Side-chain replacements in a minibinder against a pyridoxamine 5'-phosphate oxidase family protein

The surface covered by the binder ran across several strands, a neighbouring helix and adjoining loops, mixing hydrophobic side chains with charged ones. It belonged to a pyridoxamine 5'-phosphate oxidase family protein from Catalimonadaceae, possibly one domain of a longer chain. All structures and outcomes described here were computed, and none was measured.

Target sequence: MTGSLTDYQINTLLASQLVGRLGCGSQEELYVVPIIYAFDSPYLYSHTREGTKITLMRKHTKVCVQIDQIDNLANWRSVIVWGRFEELSGNEAESGLRLLKNRLYPLITSQYSQSLLDLKAEDMNRSSQTPEVLYRIRIERQSGRFEKS

Starting binder, 69 residues: QEERDELLEDIAELIYDVIDLFFEDGDDPEDILQVARFVLKKAFGIDPSSIFKTVEDMEEFLEDYEDNQ

Computed backbone of the complex, before any changes:
Amino acid sequence: MTGSLTDYQINTLLASQLVGRLGCGSQEELYVVPIIYAFDSPYLYSHTREGTKITLMRKHTKVCVQIDQIDNLANWRSVIVWGRFEELSGNEAESGLRLLKNRLYPLITSQYSQSLLDLKAEDMNRSSQTPEVLYRIRIERQSGRFEKS
Amino acid sequence: QEERDELLEDIAELIYDVIDLFFEDGDDPEDILQVARFVLKKAFGIDPSSIFKTVEDMEEFLEDYEDNQ
């Protein structure tokens, strides 16, 4: 059976996944790359180093992100969100970084050794000092499809 | 060749994005390896045991990326 996801099902998928494929730029220079994100409606939060995607998103703020969960060819969900790039600074950047850490840390540490459990304690108390770009995508529109056997 | 290099750059960039989130200079490279393996599997569907078996494998891969920056 195939069909369209409801908004609730889309938001559930966004909250459960970790990796998206970011589409950015213009028809003359289109860029598609994977990103790690944290969902906090209506935003996807992420960070990265300076580079091509940040340069393009500063010039052309309209973006899309594709997120999926593919168990096999007969059981999958796929979502596209359309939104706008917003670069973060100050308290908003610190909050976004904390959201990313809180989202990723349990997934990384759930299957690993005591040394990673020690990292968990340190990570929760560290503040960011990196020269990286914290950003979010404000979701303006979303659409999703699925197959389930 | 250029298409393969771009994929390797995308992989390295995403690994660094996750590494930068949790690690600083002097952190245990075995912990960094575990996170890098997680990214390979989760983001790219790559069996991490086939590529990043050791810290040295990971460091050689990331060093090549840094040299091409």

The binder initially met this surface mainly through its first two helices. Each round altered the best design so far, called the reference, and was compared with it. Replacements were made in groups, so their individual effects could only be inferred.

In round 1, introducing L14E/V18I greatly decreased the predicted affinity. Binder Leu14 had rested on target Pro34, Ile35 and Ile36, with binder Val18 also against Ile36. The variant could not be placed reliably. Isoleucine added only a little bulk, whereas glutamate brought a charge to a hydrophobic patch, making L14E the likelier cause.

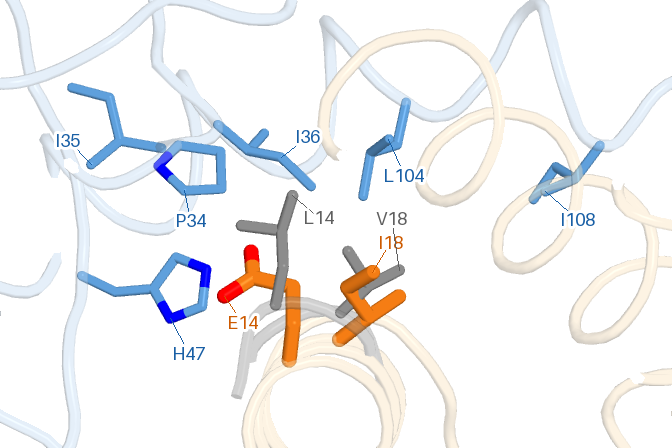
L14E/V18I near target Pro34, Ile35 and Ile36, with old side chains gray, new ones orange and target residues blue. Each close-up shows one of several predicted models, with close polar atoms joined by dashes; the text follows the consensus of the predictions, so the two can differ.

Round 2, D17P/V18Y/F23Y, was a predicted regression, with no dependable binding arrangement. Binder Asp17 had hydrogen-bonded to target His47 and Thr48 and formed a salt bridge with Lys53. Proline has no charge and disrupts helices. Tyrosine may also have been too bulky for the place of binder Val18, while binder Phe23, against target Leu119, gained only a hydroxyl.

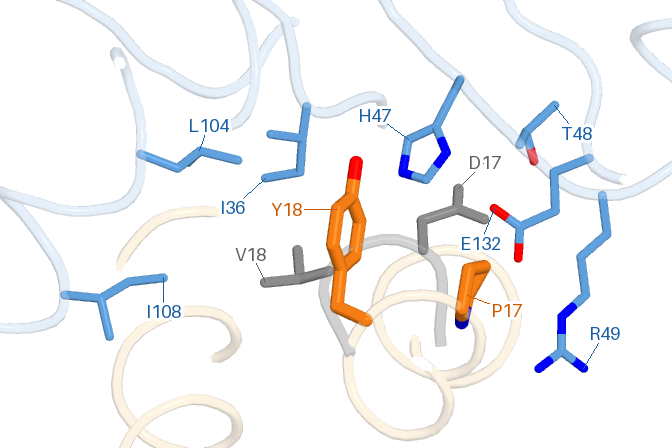
D17P/V18Y near target Ile36, His47 and Thr48, with the variant laid onto the earlier pose.

With D20N/Q34F in place, in round 3, the target was predicted to be engaged less well, and the binder's position became uncertain. Binder Asp20 had paired with target Arg49 while lying near the like charge of Glu132. Asparagine would remove the repulsion but also the salt bridge. Phenylalanine left binder position 34, beside target Tyr112, without a polar side chain.

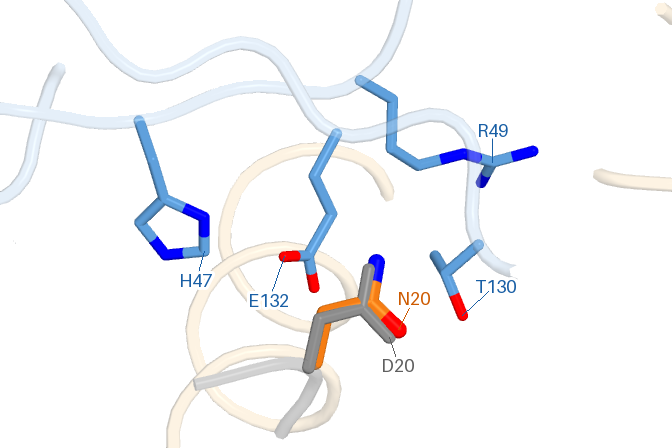
D20N near target His47, Arg49 and Glu132.

The computed effect of L21R/F23H/F44M in round 4 was a large reduction in binding. Binder Leu21 had lain against target His47 and Leu100, Phe23 against target Leu119, and Phe44 against target Pro34. No trustworthy complex emerged. All these contacts were altered, but a long, charged arginine seemed especially ill suited to leucine's place.

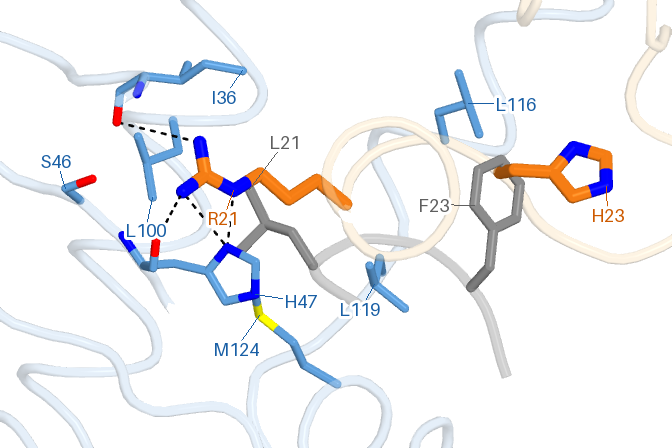
L21R/F23H near target His47, Leu100 and Leu119.

In round 5, L14E/F22I/D31P amounted to a heavy loss in predicted binding, again without a settled pose. Besides returning a charge to binder position 14, it removed the ring of binder Phe22, which had spanned target Lys101, Leu104, Tyr105 and Ile108. Proline could not reproduce the hydrogen bond from binder Asp31 to target Ser115. Any of these changes might have contributed.

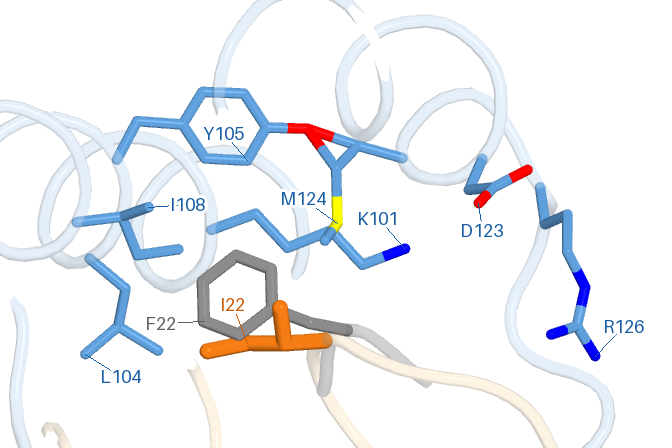
F22I near target Lys101, Leu104, Tyr105 and Ile108.

Introducing Y16M/L21Y/F23Y in round 6 lowered the predicted affinity and left the docking in doubt. Methionine removed the binder ring that had lain on target Arg49, and binder position 23 again gained a hydroxyl. Tyrosine at binder position 21 may have been too large for the space beside target His47 and Leu100.

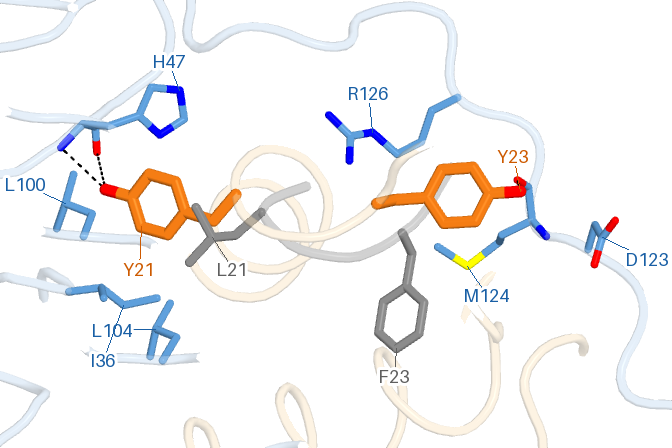
L21Y/F23Y near target His47, Leu100 and Met124.

Round 7, L21N/F22K/D27L, fell far below the reference in predicted binding and gave no credible pose. Binder Asp27, in a loop, had made no stable contact. The other replacements put an amide and a charge where binder Leu21 and Phe22 had covered the target helix around Leu100 and Leu104, probably sacrificing hydrophobic burial.

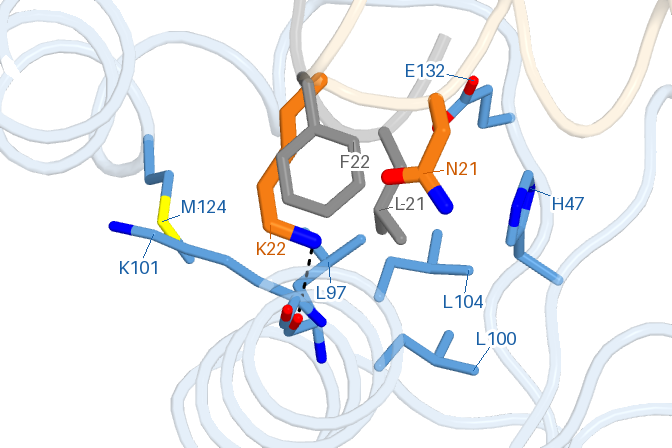
F22K/L21N near target Leu100, Lys101 and Leu104.

With Y16E/Q34K, in round 8, modelled engagement was poorer than in the reference. Binder Tyr16 had touched target Arg49, and binder Gln34 target Tyr112. Glutamate might have paired with the arginine, and lysine with the aromatic ring, but no reliable structure supported either idea. The earlier contacts did not explain the loss.

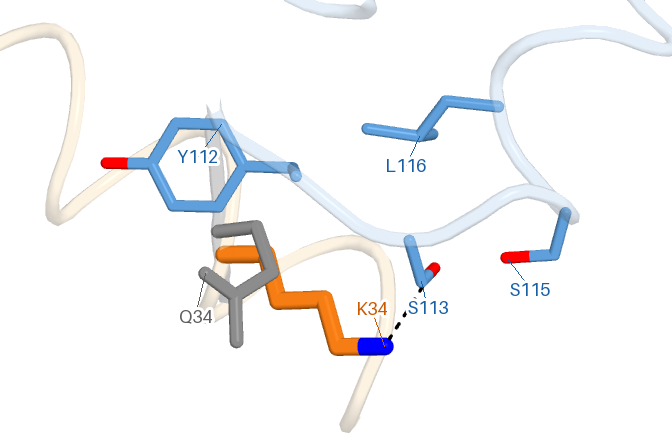
Q34K near target Tyr112, Ser113 and Ser115.

The predicted effect of D17S/L21Y/F22Y in round 9 was a reduction in binding, with the pose unresolved. Serine at binder position 17 could not keep the salt bridge to target Lys53. The tyrosines added bulk and hydroxyl groups against the target helix bearing Leu100 and Leu104, where they may have fitted poorly.

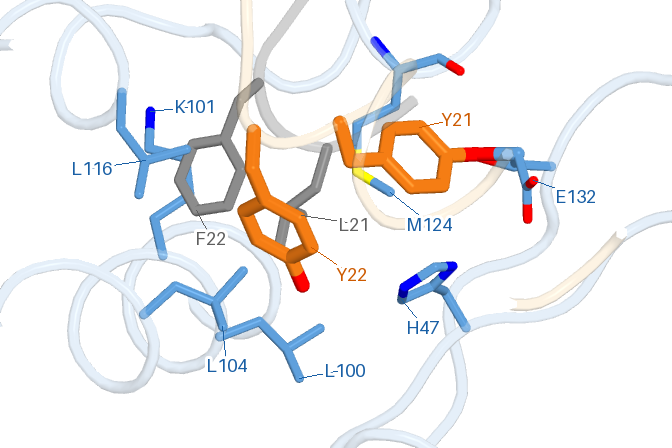
L21Y/F22Y near target His47, Leu100 and Leu104.

In round 10, L21I/Q34E was a gain for predicted binding. Binder Ile21 kept target His47 and Leu100 and also reached Ile36 and Lys101. Binder Glu34 stayed against target Tyr112 and added a backbone hydrogen bond to it. Meanwhile, binder Asp17 exchanged its hold on target Thr48 for a new hydrogen bond to His47, and binder Val18 left target Ile36. Unlike arginine, asparagine or tyrosine, isoleucine preserved leucine's size and hydrophobicity, which plausibly suited this site. The pair was carried forward as the new reference.

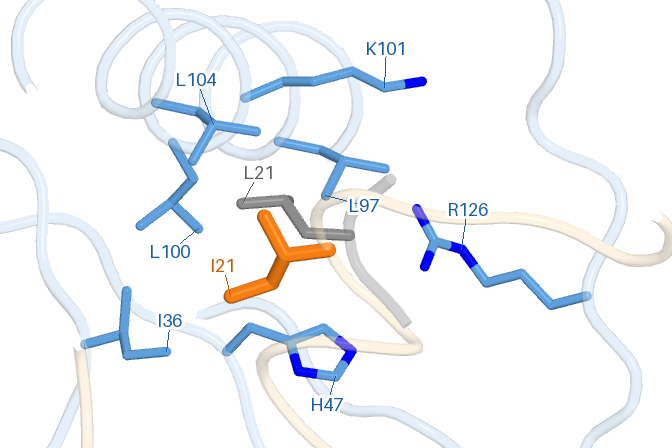
L21I near target Ile36, His47, Leu100 and Lys101.

Introducing K42D/A43L in round 11 sharply decreased the predicted affinity, and the binder could not be positioned with confidence. Binder Lys42 had hydrogen-bonded to target Gln17 and touched Val19. Binder Ala43 had sat against target Pro34, its backbone bonded to Arg21. Leucine may have crowded this close approach, and aspartate may have been too short to cover Val19.

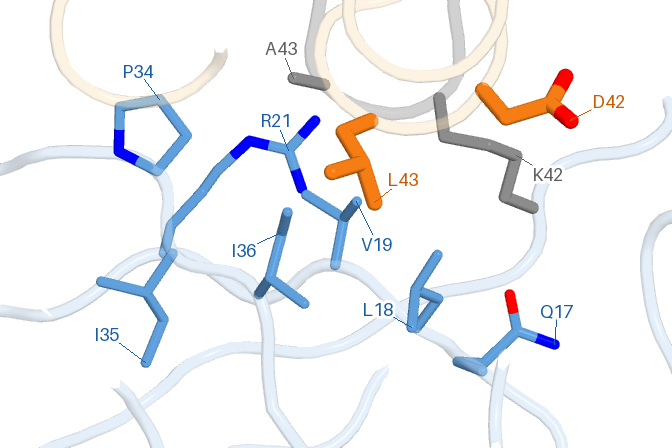
A43L/K42D near target Val19, Arg21 and Pro34, with the variant laid onto the earlier pose.

Round 12, D17R/F23I/E24S, was a severe predicted regression that yielded no secure pose. Serine removed the binder's Glu24 charge from beside target Asp123, which should have been helpful, and isoleucine replaced the binder ring on target Leu119. Arginine, however, displaced binder Asp17, the partner of target His47, and its length and positive charge probably suited the vicinity of target Arg49 poorly.

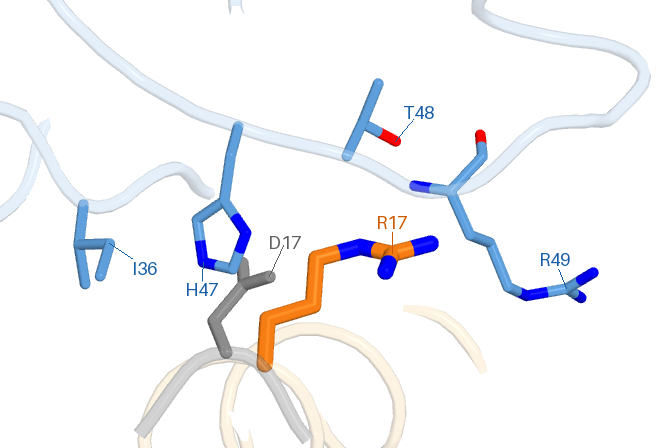
D17R near target His47, Thr48 and Arg49.

With Y16N/D27V/V55A in place, in round 13, the target was predicted to be engaged far better, and all three replacements entered the reference. The binder shifted on the surface. Its Asp27 had only grazed target Leu119, whereas Val27 lay against target Tyr105. Binder Asn16 still touched target Arg49, and binder position 55 remained without steady contact. In the new pose, binder Asp25 formed a salt bridge with target Lys101, binder Phe23 met target Arg126, and binder Glu24 no longer lay near target Asp123. A small hydrophobic loop residue may have favored this arrangement, although the gain could not be assigned to valine alone.

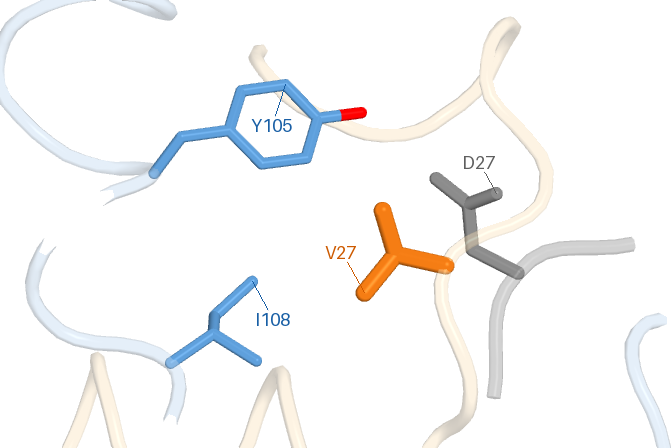
D27V near target Tyr105 and Ile108, with the old binder laid onto the new pose.

The computed effect of I32Q/E34H/F38Y in round 14 was a reduction in binding. In the reference, binder Glu34 now touched target Ile108 and hydrogen-bonded to both the side chain and backbone of Thr109. Histidine merely rested on Thr109, and those lost bonds offered a likely explanation. Binder Gln32 gave up a faint contact with target Met124, while binder Tyr38 retained target Leu18 and Leu107.

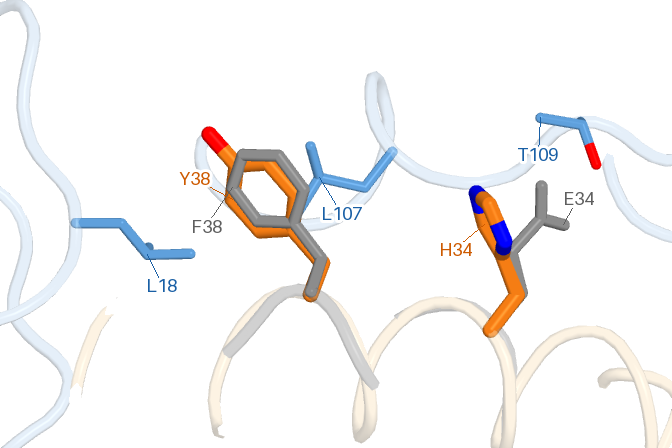
E34H/F38Y near target Leu18, Leu107 and Thr109, with the old binder laid onto the new pose.

In round 15, F23K/K42E/E59L proved a gain for predicted binding and became the reference. Binder Phe23 had lain on target Arg126, whereas Lys23 formed a salt bridge with target Glu132, a charge pairing unavailable to the tyrosine, histidine and isoleucine tried earlier. Binder Glu42 lost the bond to target Gln17 but kept Val19 and the backbone bond to Arg21. On the binder's third helix, Glu59 had lacked a stable partner, but Leu59 settled against target Leu119, Met124 and Arg126. Binder Asp28 also gained contact with target Ser113 and Gln114. The new charge pair and hydrophobic contact plausibly both helped.

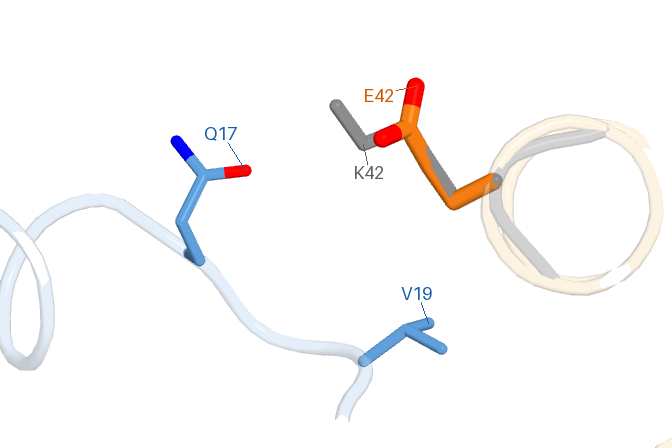
K42E near target Gln17 and Val19.

Introducing D28P/E63D in round 16 left the predicted affinity about unchanged, and the reference was retained. Proline lost binder Asp28's contacts with target Ser113 and Gln114, including a hydrogen bond to the Gln114 backbone. Binder Asp63 formed a salt bridge with target Arg126, where Glu63 had made no lasting contact. The changes may have cancelled, or both may have mattered little.

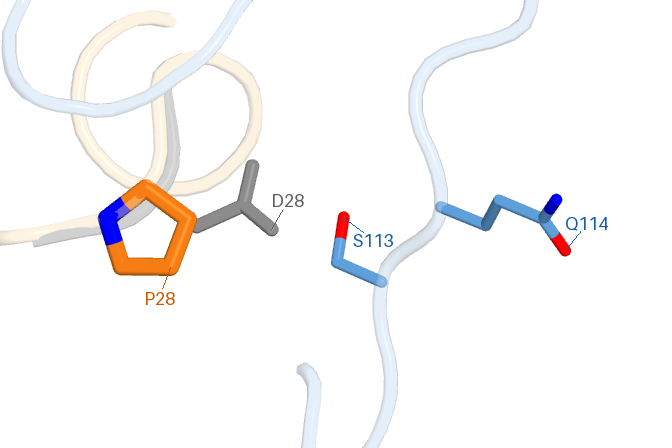
D28P near target Ser113 and Gln114.

Round 17, E6Q/D28P/F38V, was a predicted regression. Binder Gln6 only brushed target Tyr31 and Val33, and binder Pro28 again lost the loop contacts. Binder Val38 kept target Leu107 but no longer reached Leu18, while binder Glu34 lost target Ile108 and its bond to the Thr109 backbone. Since D28P had been tolerated alongside E63D, the smaller side chain at position 38 was a reasonable, though unproven, cause.

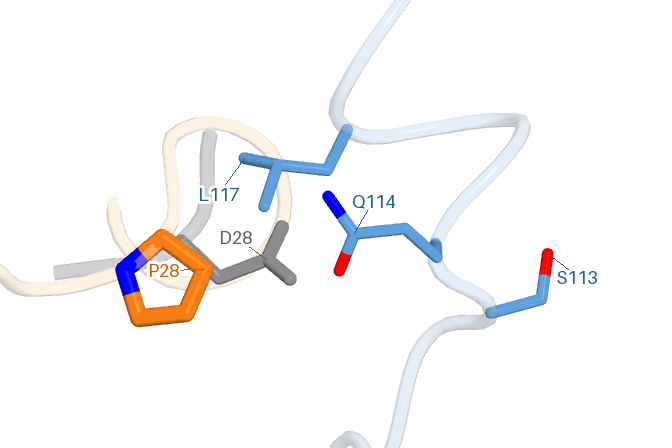
D28P near target Ser113, Gln114 and Leu117.

The best design overall was that of round 15, carrying Y16N/L21I/F23K/D27V/Q34E/K42E/V55A/E59L. Its predicted binding was far better than that of the starting design, and its interface was modelled with confidence.

Final sequence: QEERDELLEDIAELINDVIDIFKEDGVDPEDILEVARFVLKEAFGIDPSSIFKTAEDMLEFLEDYEDNQ

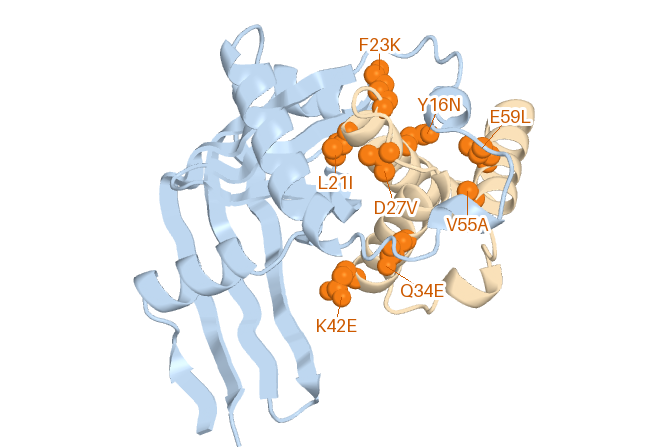
The final complex, with the target pale blue, the binder pale orange and side chains that differ from the start as orange spheres.

The predictions favored a hydrophobic centre with closely matched side chains. This meant binder Leu14 on target Pro34, Ile35 and Ile36, a compact aliphatic residue at binder position 21 beside target His47 and Leu100, and binder Phe22 on target Leu104 and Tyr105. Binder Phe38 spanned target Leu18 and Leu107, and binder Ala43 allowed a close approach to target Pro34. Binder Val27 on target Tyr105 and binder Leu59 on target Leu119 and Met124 extended the covered surface.

Around this centre, the predictions favored specific polar partners: binder Asp17 for target His47, Asp20 for target Arg49, Lys23 for target Glu132, Asp25 for target Lys101, and Glu34 for target Thr109. They argued against charged or polar residues at binder positions 14, 21 and 22, extra bulk at 21 and 43, replacement of Phe38, and loss of the acidic groups at 17, 20 and 34, although each of these changes was tested only in combination with others.